The target is a bacterial DUF1905 domain-containing protein.

Target sequence: MRYNLRGKVWIYPGEAAWRFVNVSKQAARDIKENFGDSRRGFGSIPVTVKVGKTIWNTSIFPDSRSGTYLLPLKKEVRVEEGILAGKQLRYALTIRT

Starting binder: NNEKEELSEKLMDIYEKVKKKAAKKMKKLFKIGEELGFEKEVEKLKEIMKKIFISIYMAIINL

The predicted pose of the binder on its target:
Amino acid sequence: MRYNLRGKVWIYPGEAAWRFVNVSKQAARDIKENFGDSRRGFGSIPVTVKVGKTIWNTSIFPDSRSGTYLLPLKKEVRVEEGILAGKQLRYALTIRT
Amino acid sequence: NNEKEELSEKLMDIYEKVKKKAAKKMKKLFKIGEELGFEKEVEKLKEIMKKIFISIYMAIINL
């Protein structure tokens, strides 16, 4: 199952300046319903992500505040694809089973 | 860069193993806490543990 998503890139407050995008509420509900067996410790879910030409493996993490998942955006990918906080990001998300 | 990638992979492997063990053990403690009526405290601890592990994850992926 591939999810084609958009989300605003935001900066988590703190010195490390972590960048995330939230998975949409609709996609998060679908993931919870269909990929419960793919959950790892503390509810994280392994994924493959595509942004532009870059494909990488990471995890999404439950976000209690929004009821969705956080997708972390590692520095290497942000530099490669020109990902900027405050901008909309288009990405494809595939759950790894 | 090759040394960074190799270190990141080794750290991620250890991280996932530790996280899996911690989640399994903590699940038992969360159940006990809920049975004893500490539902709010258990939810707060769940959030703390999630934050700890996402913080470690973020440190590893940004090496």

All structures and effects described here come from a prediction model, not from experiments, and real binding may differ.

The first variant, Ala22Val, left predicted affinity about the same. Ala22, in the binder's first helix, rested against Phe42 in a target loop, and valine kept that contact. The site apparently had room for two more methyl groups but gained nothing from them. The starting design remained the template, the best design so far and the basis for the next replacement.

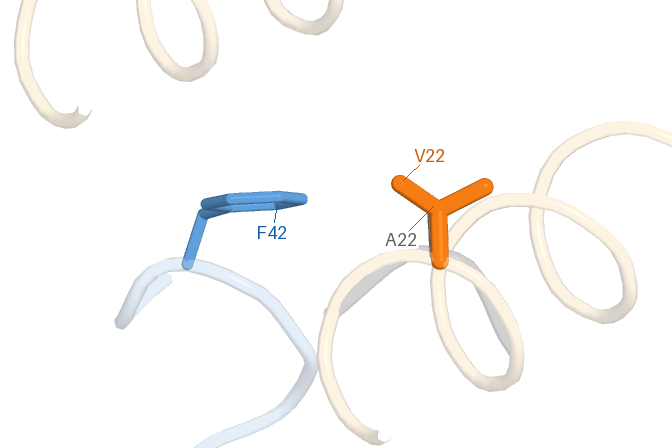
Ala22Val beside the target's Phe42, with the old side chain in gray, the new one in orange and the target in blue. Only one of the repeated predictions is pictured each time, with dashes for its possible hydrogen bonds; the discussion ignores those that don't recur across predictions.

With Lys19Trp, computed binding went down sharply. The binder's Lys19 had lain along the target's Gly41 and Phe42 and hydrogen-bonded to Ser44. Tryptophan kept only the Phe42 contact, and the binder shifted to a different pose. A rigid ring probably could not imitate lysine's flexible, greasy stem and polar tip.

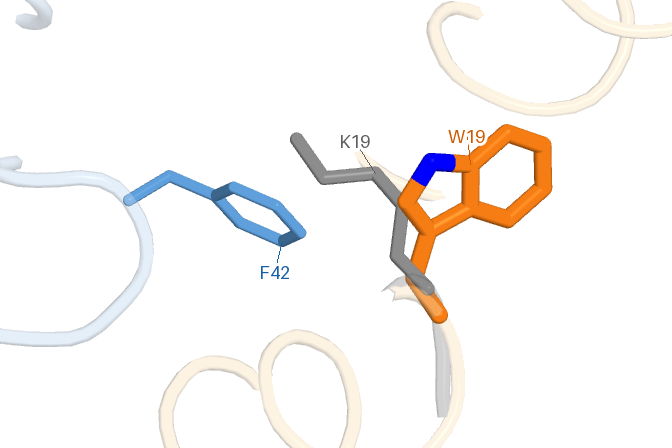
Lys19Trp and the target's Phe42, with the old binder laid onto the new pose.

Ala22Val + Met49Ser was expected to hurt binding. Both positions still touched the target's Phe42. Elsewhere, the binder's Lys50 gained a hydrogen bond to the target's Ser64, while its Ile54 lost contact with Phe20. Since Ala22Val alone had been neutral, suspicion fell on Met49Ser in the second helix: a small, polar serine offers an aromatic ring much less cover than methionine.

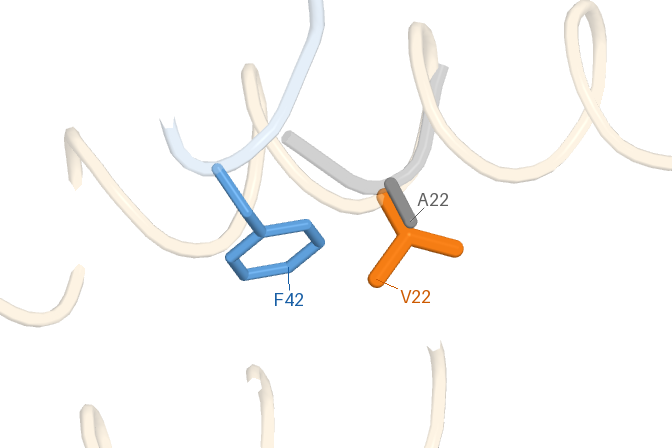
Ala22Val next to the target's Phe42.

Predicted affinity decreased steeply for Lys19Arg + Met49Gln. The model could not place this binder with confidence, leaving no new contacts to interpret. Arginine kept the charge but had a broader tip to fit near the target's Ser44, and glutamine put a polar amide where methionine had met Phe42. Either could have been responsible.

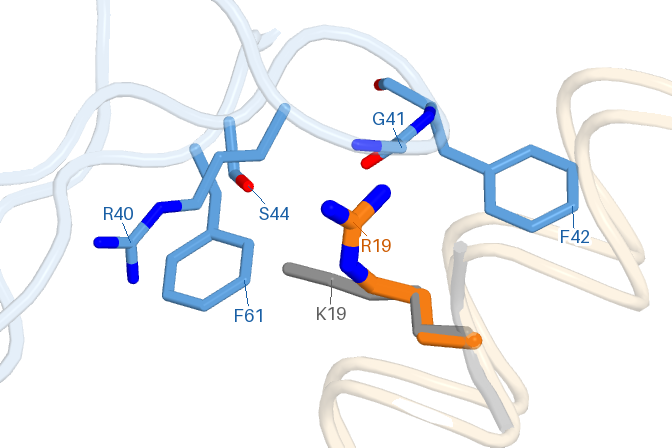
Lys19Arg with the target's Arg40, Gly41, Phe42, Ser44 and Phe61, the variant laid onto the template's pose.

Asn62Tyr brought a large drop in computed binding. Near the end of the binder's second helix, Asn62 had hydrogen-bonded to the backbone of the target's Lys75. The variant had no reliable pose. A short amide suits a close approach to backbone, and tyrosine was likely too long and bulky to make the same bond.

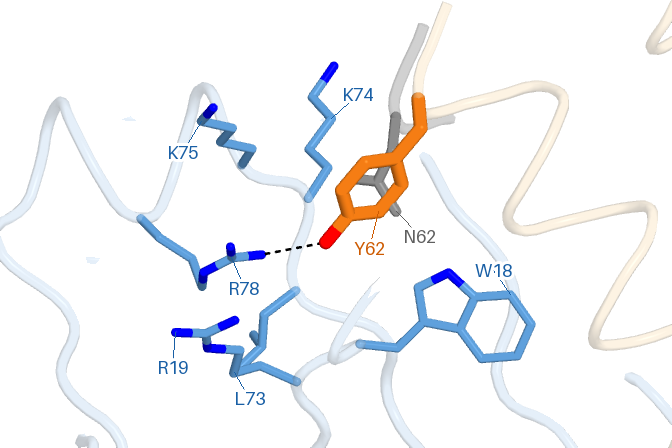
Asn62Tyr near the target's Trp18, Leu73, Lys74 and Lys75.

The pair Glu16Gln + Lys19Val was expected to hurt badly. The binder's Glu16 had formed a salt bridge with the target's Arg40, which needs a charge that glutamine lacks. Valine, meanwhile, had no polar tip to offer the target's Ser44. The binding position became uncertain, and the two effects could not be separated.

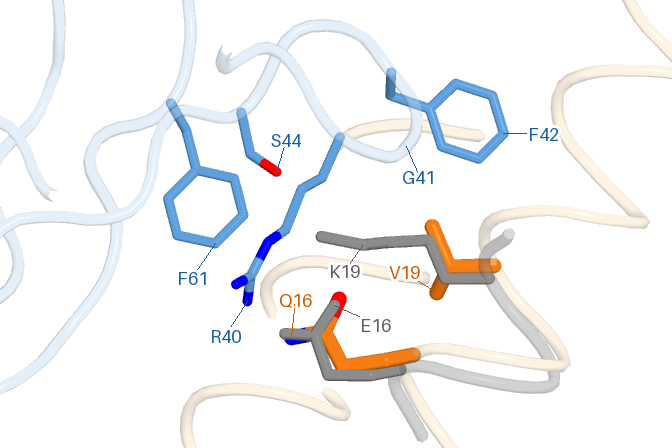
Glu16Gln and Lys19Val facing the target's Arg40, Gly41, Phe42 and Ser44.

Computed binding also went far down with Glu16Ala + Ala23Thr, and no trustworthy pose emerged. Alanine removed the partner of the target's Arg40. The binder's Ala23 had sat against Gly41 and Phe42, where a branched threonine may have crowded the loop. Threonine also favors helices less than alanine does, though neither replacement was tested alone.

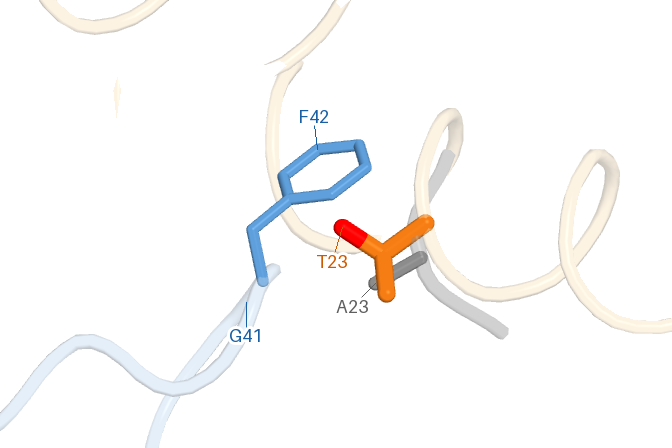
Ala23Thr alongside the target's Gly41 and Phe42.

On its own, Lys19Ser greatly decreased predicted affinity and left the binder without a dependable placement. Serine can form hydrogen bonds, but it was probably too short to span the target's Gly41 and Phe42 and reach Ser44. Together with the tryptophan result, this suggested that position 19 needed both length and a slender shape.

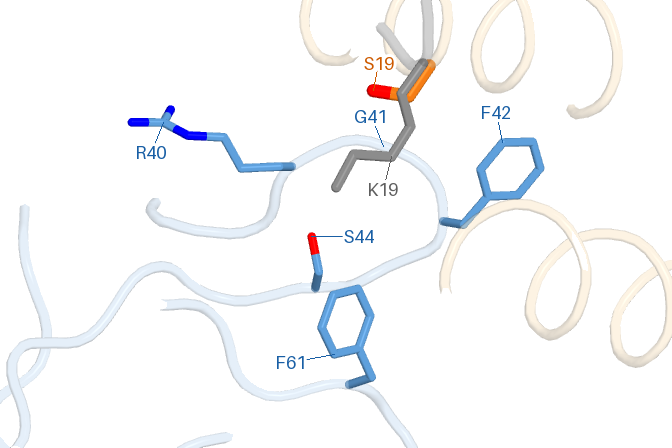
Lys19Ser with the target's Arg40, Gly41, Phe42, Ser44 and Phe61.

Phe53Tyr + Ile54Val lowered computed binding substantially. Both second-helix positions kept their target partners, Phe42 for the tyrosine and Phe20 and Phe61 for the valine. The binder's Lys50 gained a hydrogen bond to Ser64, but its Lys51 lost one to Tyr12 and its Ile61 lost contact with Pro72. An added hydroxyl or a missing carbon may have loosened the fit, although the contacts did not fully explain so large a loss.

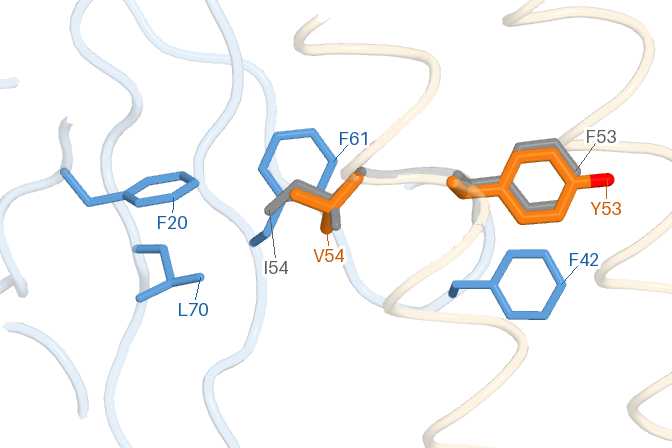
Phe53Tyr and Ile54Val among the target's Phe20, Phe42, Phe61 and Leu70.

Predicted affinity decreased with Ala22Arg + Tyr57Gln. The binder's Tyr57 had hydrogen-bonded to the target's Thr58 and the backbone of Ser59, while leaning on Ser59, Phe61 and Pro72. In the variant's altered pose, glutamine bonded to the target's Ser44 and retained only Phe61. Arg22 gave up Phe42 and found no stable partner. Both replacements thus cost nonpolar contact, and either may have mattered.

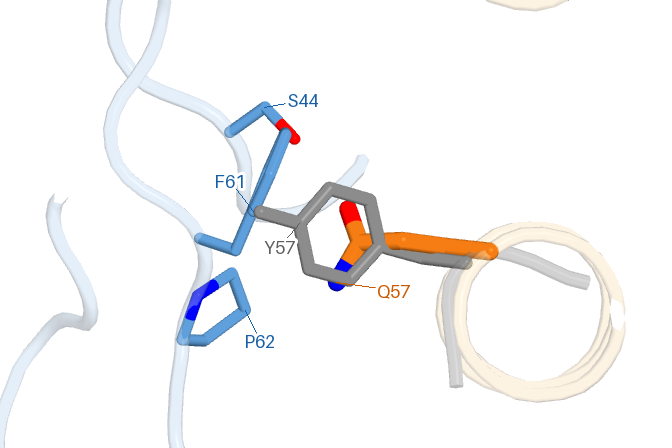
Tyr57Gln with the target's Ser44, Phe61 and Pro62, the old binder laid onto the new pose.

Ile61Ser was expected to hurt binding severely. The binder's Ile61 had nestled against the target's Pro72 and Lys74, and with serine the model found no convincing arrangement. Proline's ring and lysine's stem both present hydrocarbon, which a polar side chain would presumably cover poorly.

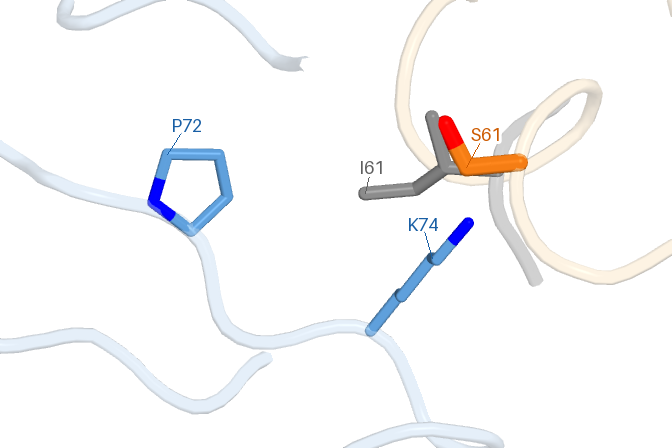
Ile61Ser opposite the target's Pro72 and Lys74.

For Phe53His, computed binding went down a long way. The binder's Phe53 had pressed against the target's Phe42, whereas the histidine variant could not be reliably positioned. Histidine is aromatic too, but smaller and more polar, so this spot seemed to call for a fully nonpolar ring.

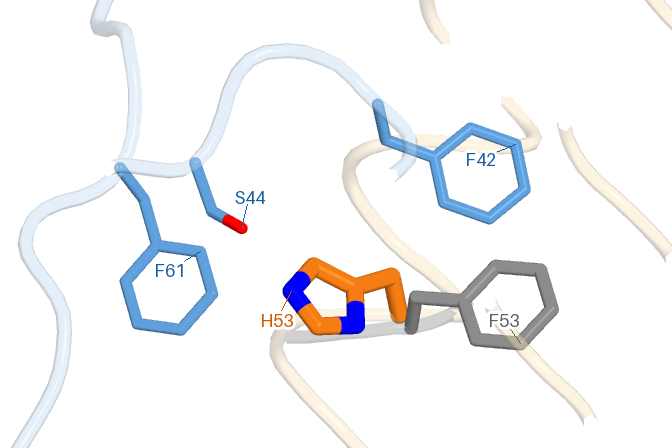
Phe53His near the target's Phe42, Ser44 and Phe61.

Lys44Glu + Ala59Leu increased predicted affinity. Neither position, both in the binder's second helix, touched the target consistently before or after, so contacts did not explain the gain. The charge reversal might have suited a lysine-rich binder approaching a basic target, or leucine might have improved the binder's own packing. Neither could be credited alone, and the pair became part of the new template.

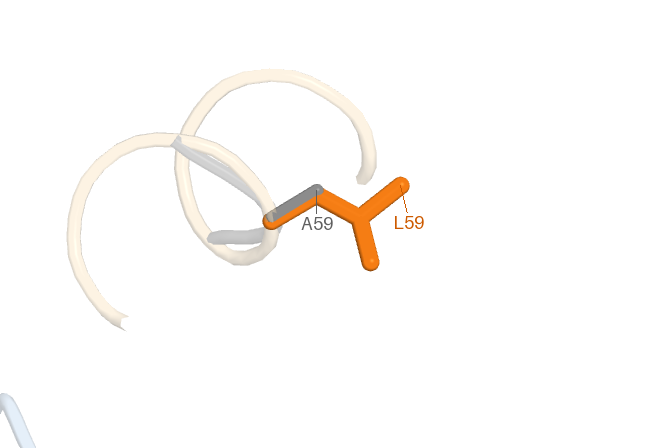
Ala59Leu on the binder, with no target residue close enough to be drawn.

Against that template, Lys19Val + Tyr57Met sent computed binding sharply down, with no credible pose. Valine could not supply lysine's hydrogen bond to the target's Ser44. Methionine might still have covered Phe61 and Pro72, but had no hydroxyl for Thr58 or the Ser59 backbone. Either loss could have contributed.

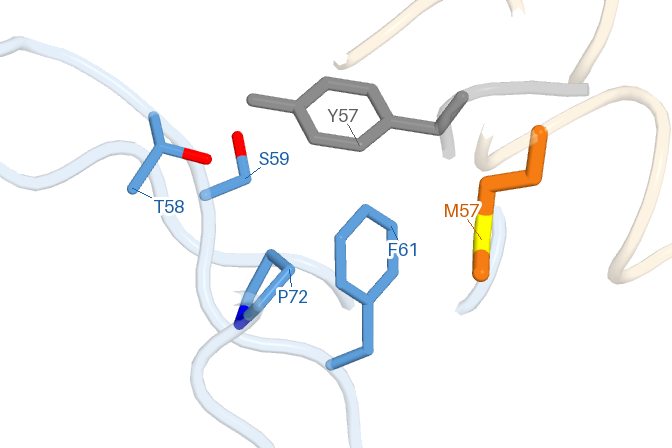
Tyr57Met with the target's Thr58, Ser59, Phe61 and Pro72.

A large decrease in predicted affinity followed Ile61Arg, and the binder's placement was again unresolved. Where isoleucine had met the target's Pro72 and Lys74, arginine may have been repelled by the lysine's like charge. As serine had also fared poorly, the simplest inference was that this position preferred a hydrophobic side chain.

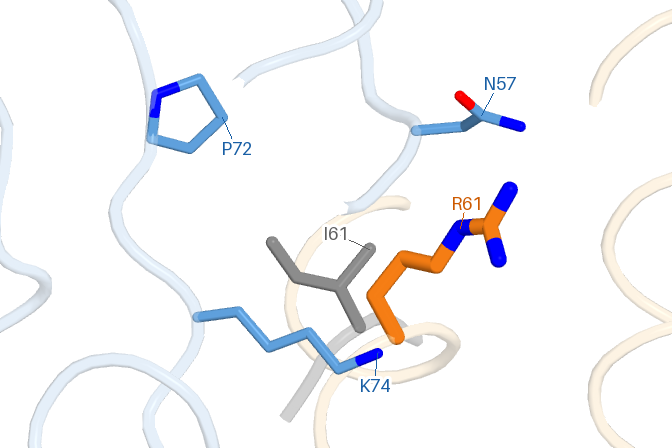
Ile61Arg near the target's Asn57, Pro72 and Lys74.

Computed binding went up with Ile54Leu. Leucine touched the same target rings as isoleucine, Phe20 and Phe61. Elsewhere, the binder's Met26 gained contact with Phe42 and its Ile61 lost Pro72. Leucine has the same size but branches farther from the backbone and favors helices more, which may have seated the binder better. This variant became the template.

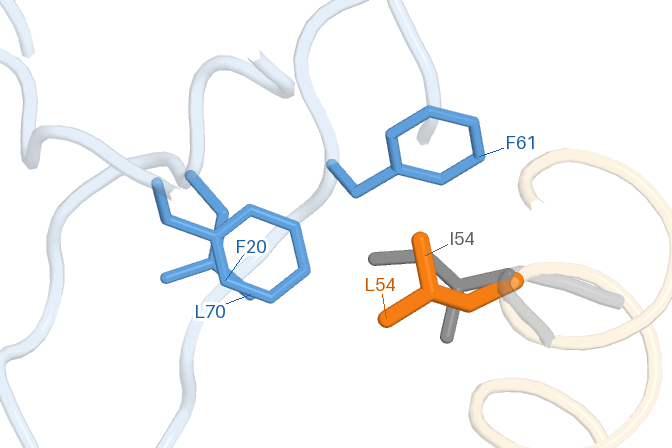
Ile54Leu against the target's Phe20, Phe61 and Leu70.

Ser55Ile + Met58Gln was expected to hurt considerably. The binder's Ser55 had touched the target's Trp18, and Met58 had lain among Trp18, Phe20 and Pro72. The variant yielded no firm pose. Isoleucine may have crowded the tryptophan, or glutamine may have been too polar for that hydrophobic cluster. The template was kept.

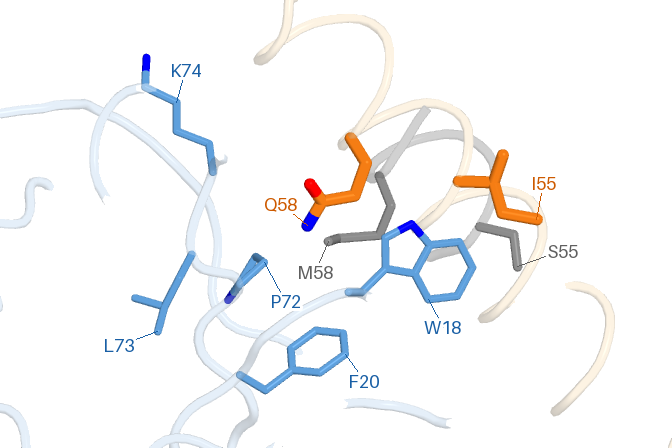
Ser55Ile and Met58Gln with the target's Trp18, Phe20, Pro72, Leu73 and Lys74.

The best design overall carried Lys44Glu + Ile54Leu + Ala59Leu. Its predicted affinity was much higher than that of the starting binder, and its interface was modelled with confidence.

Final binder: NNEKEELSEKLMDIYEKVKKKAAKKMKKLFKIGEELGFEKEVEELKEIMKKIFLSIYMLIINL

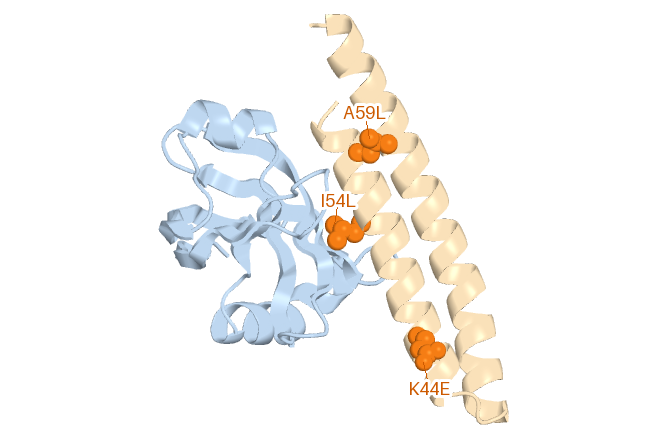
The whole final complex, with the target in pale blue, the binder in pale orange and the side chains that differ from the start as orange spheres.

The predictions favor a binder that surrounds the target's Phe42 with hydrocarbon, here from Ala22, Ala23, Met26, Met49, Phe53 and the stem of Lys19. Position 22 tolerates valine, while 53 appears to want a nonpolar ring. Along the second helix, they favor leucine at 54 against the target's Phe20 and Phe61, methionine at 58 among Trp18, Phe20 and Pro72, and a hydrophobic residue at 61 beside Lys74.

Polar contacts seem to need the right reach. The single replacements support keeping binder Lys19 for the target's Ser44 and Asn62 for the Lys75 backbone. Glu16 opposite Arg40, Tyr57 at Thr58 and Ser59, and a small residue at 55 beside Trp18 also look worth keeping, though they were only changed in pairs, as were Ala23, Met49 and Met58.

The predictions argue against polar or charged side chains on the hydrophobic patches, and against large changes of size at 19 or 62. The computed gains came from a subtle reshaping at 54 and from a pair of replacements outside the contact surface, all of which left the key hydrogen bonds and the salt bridge in place.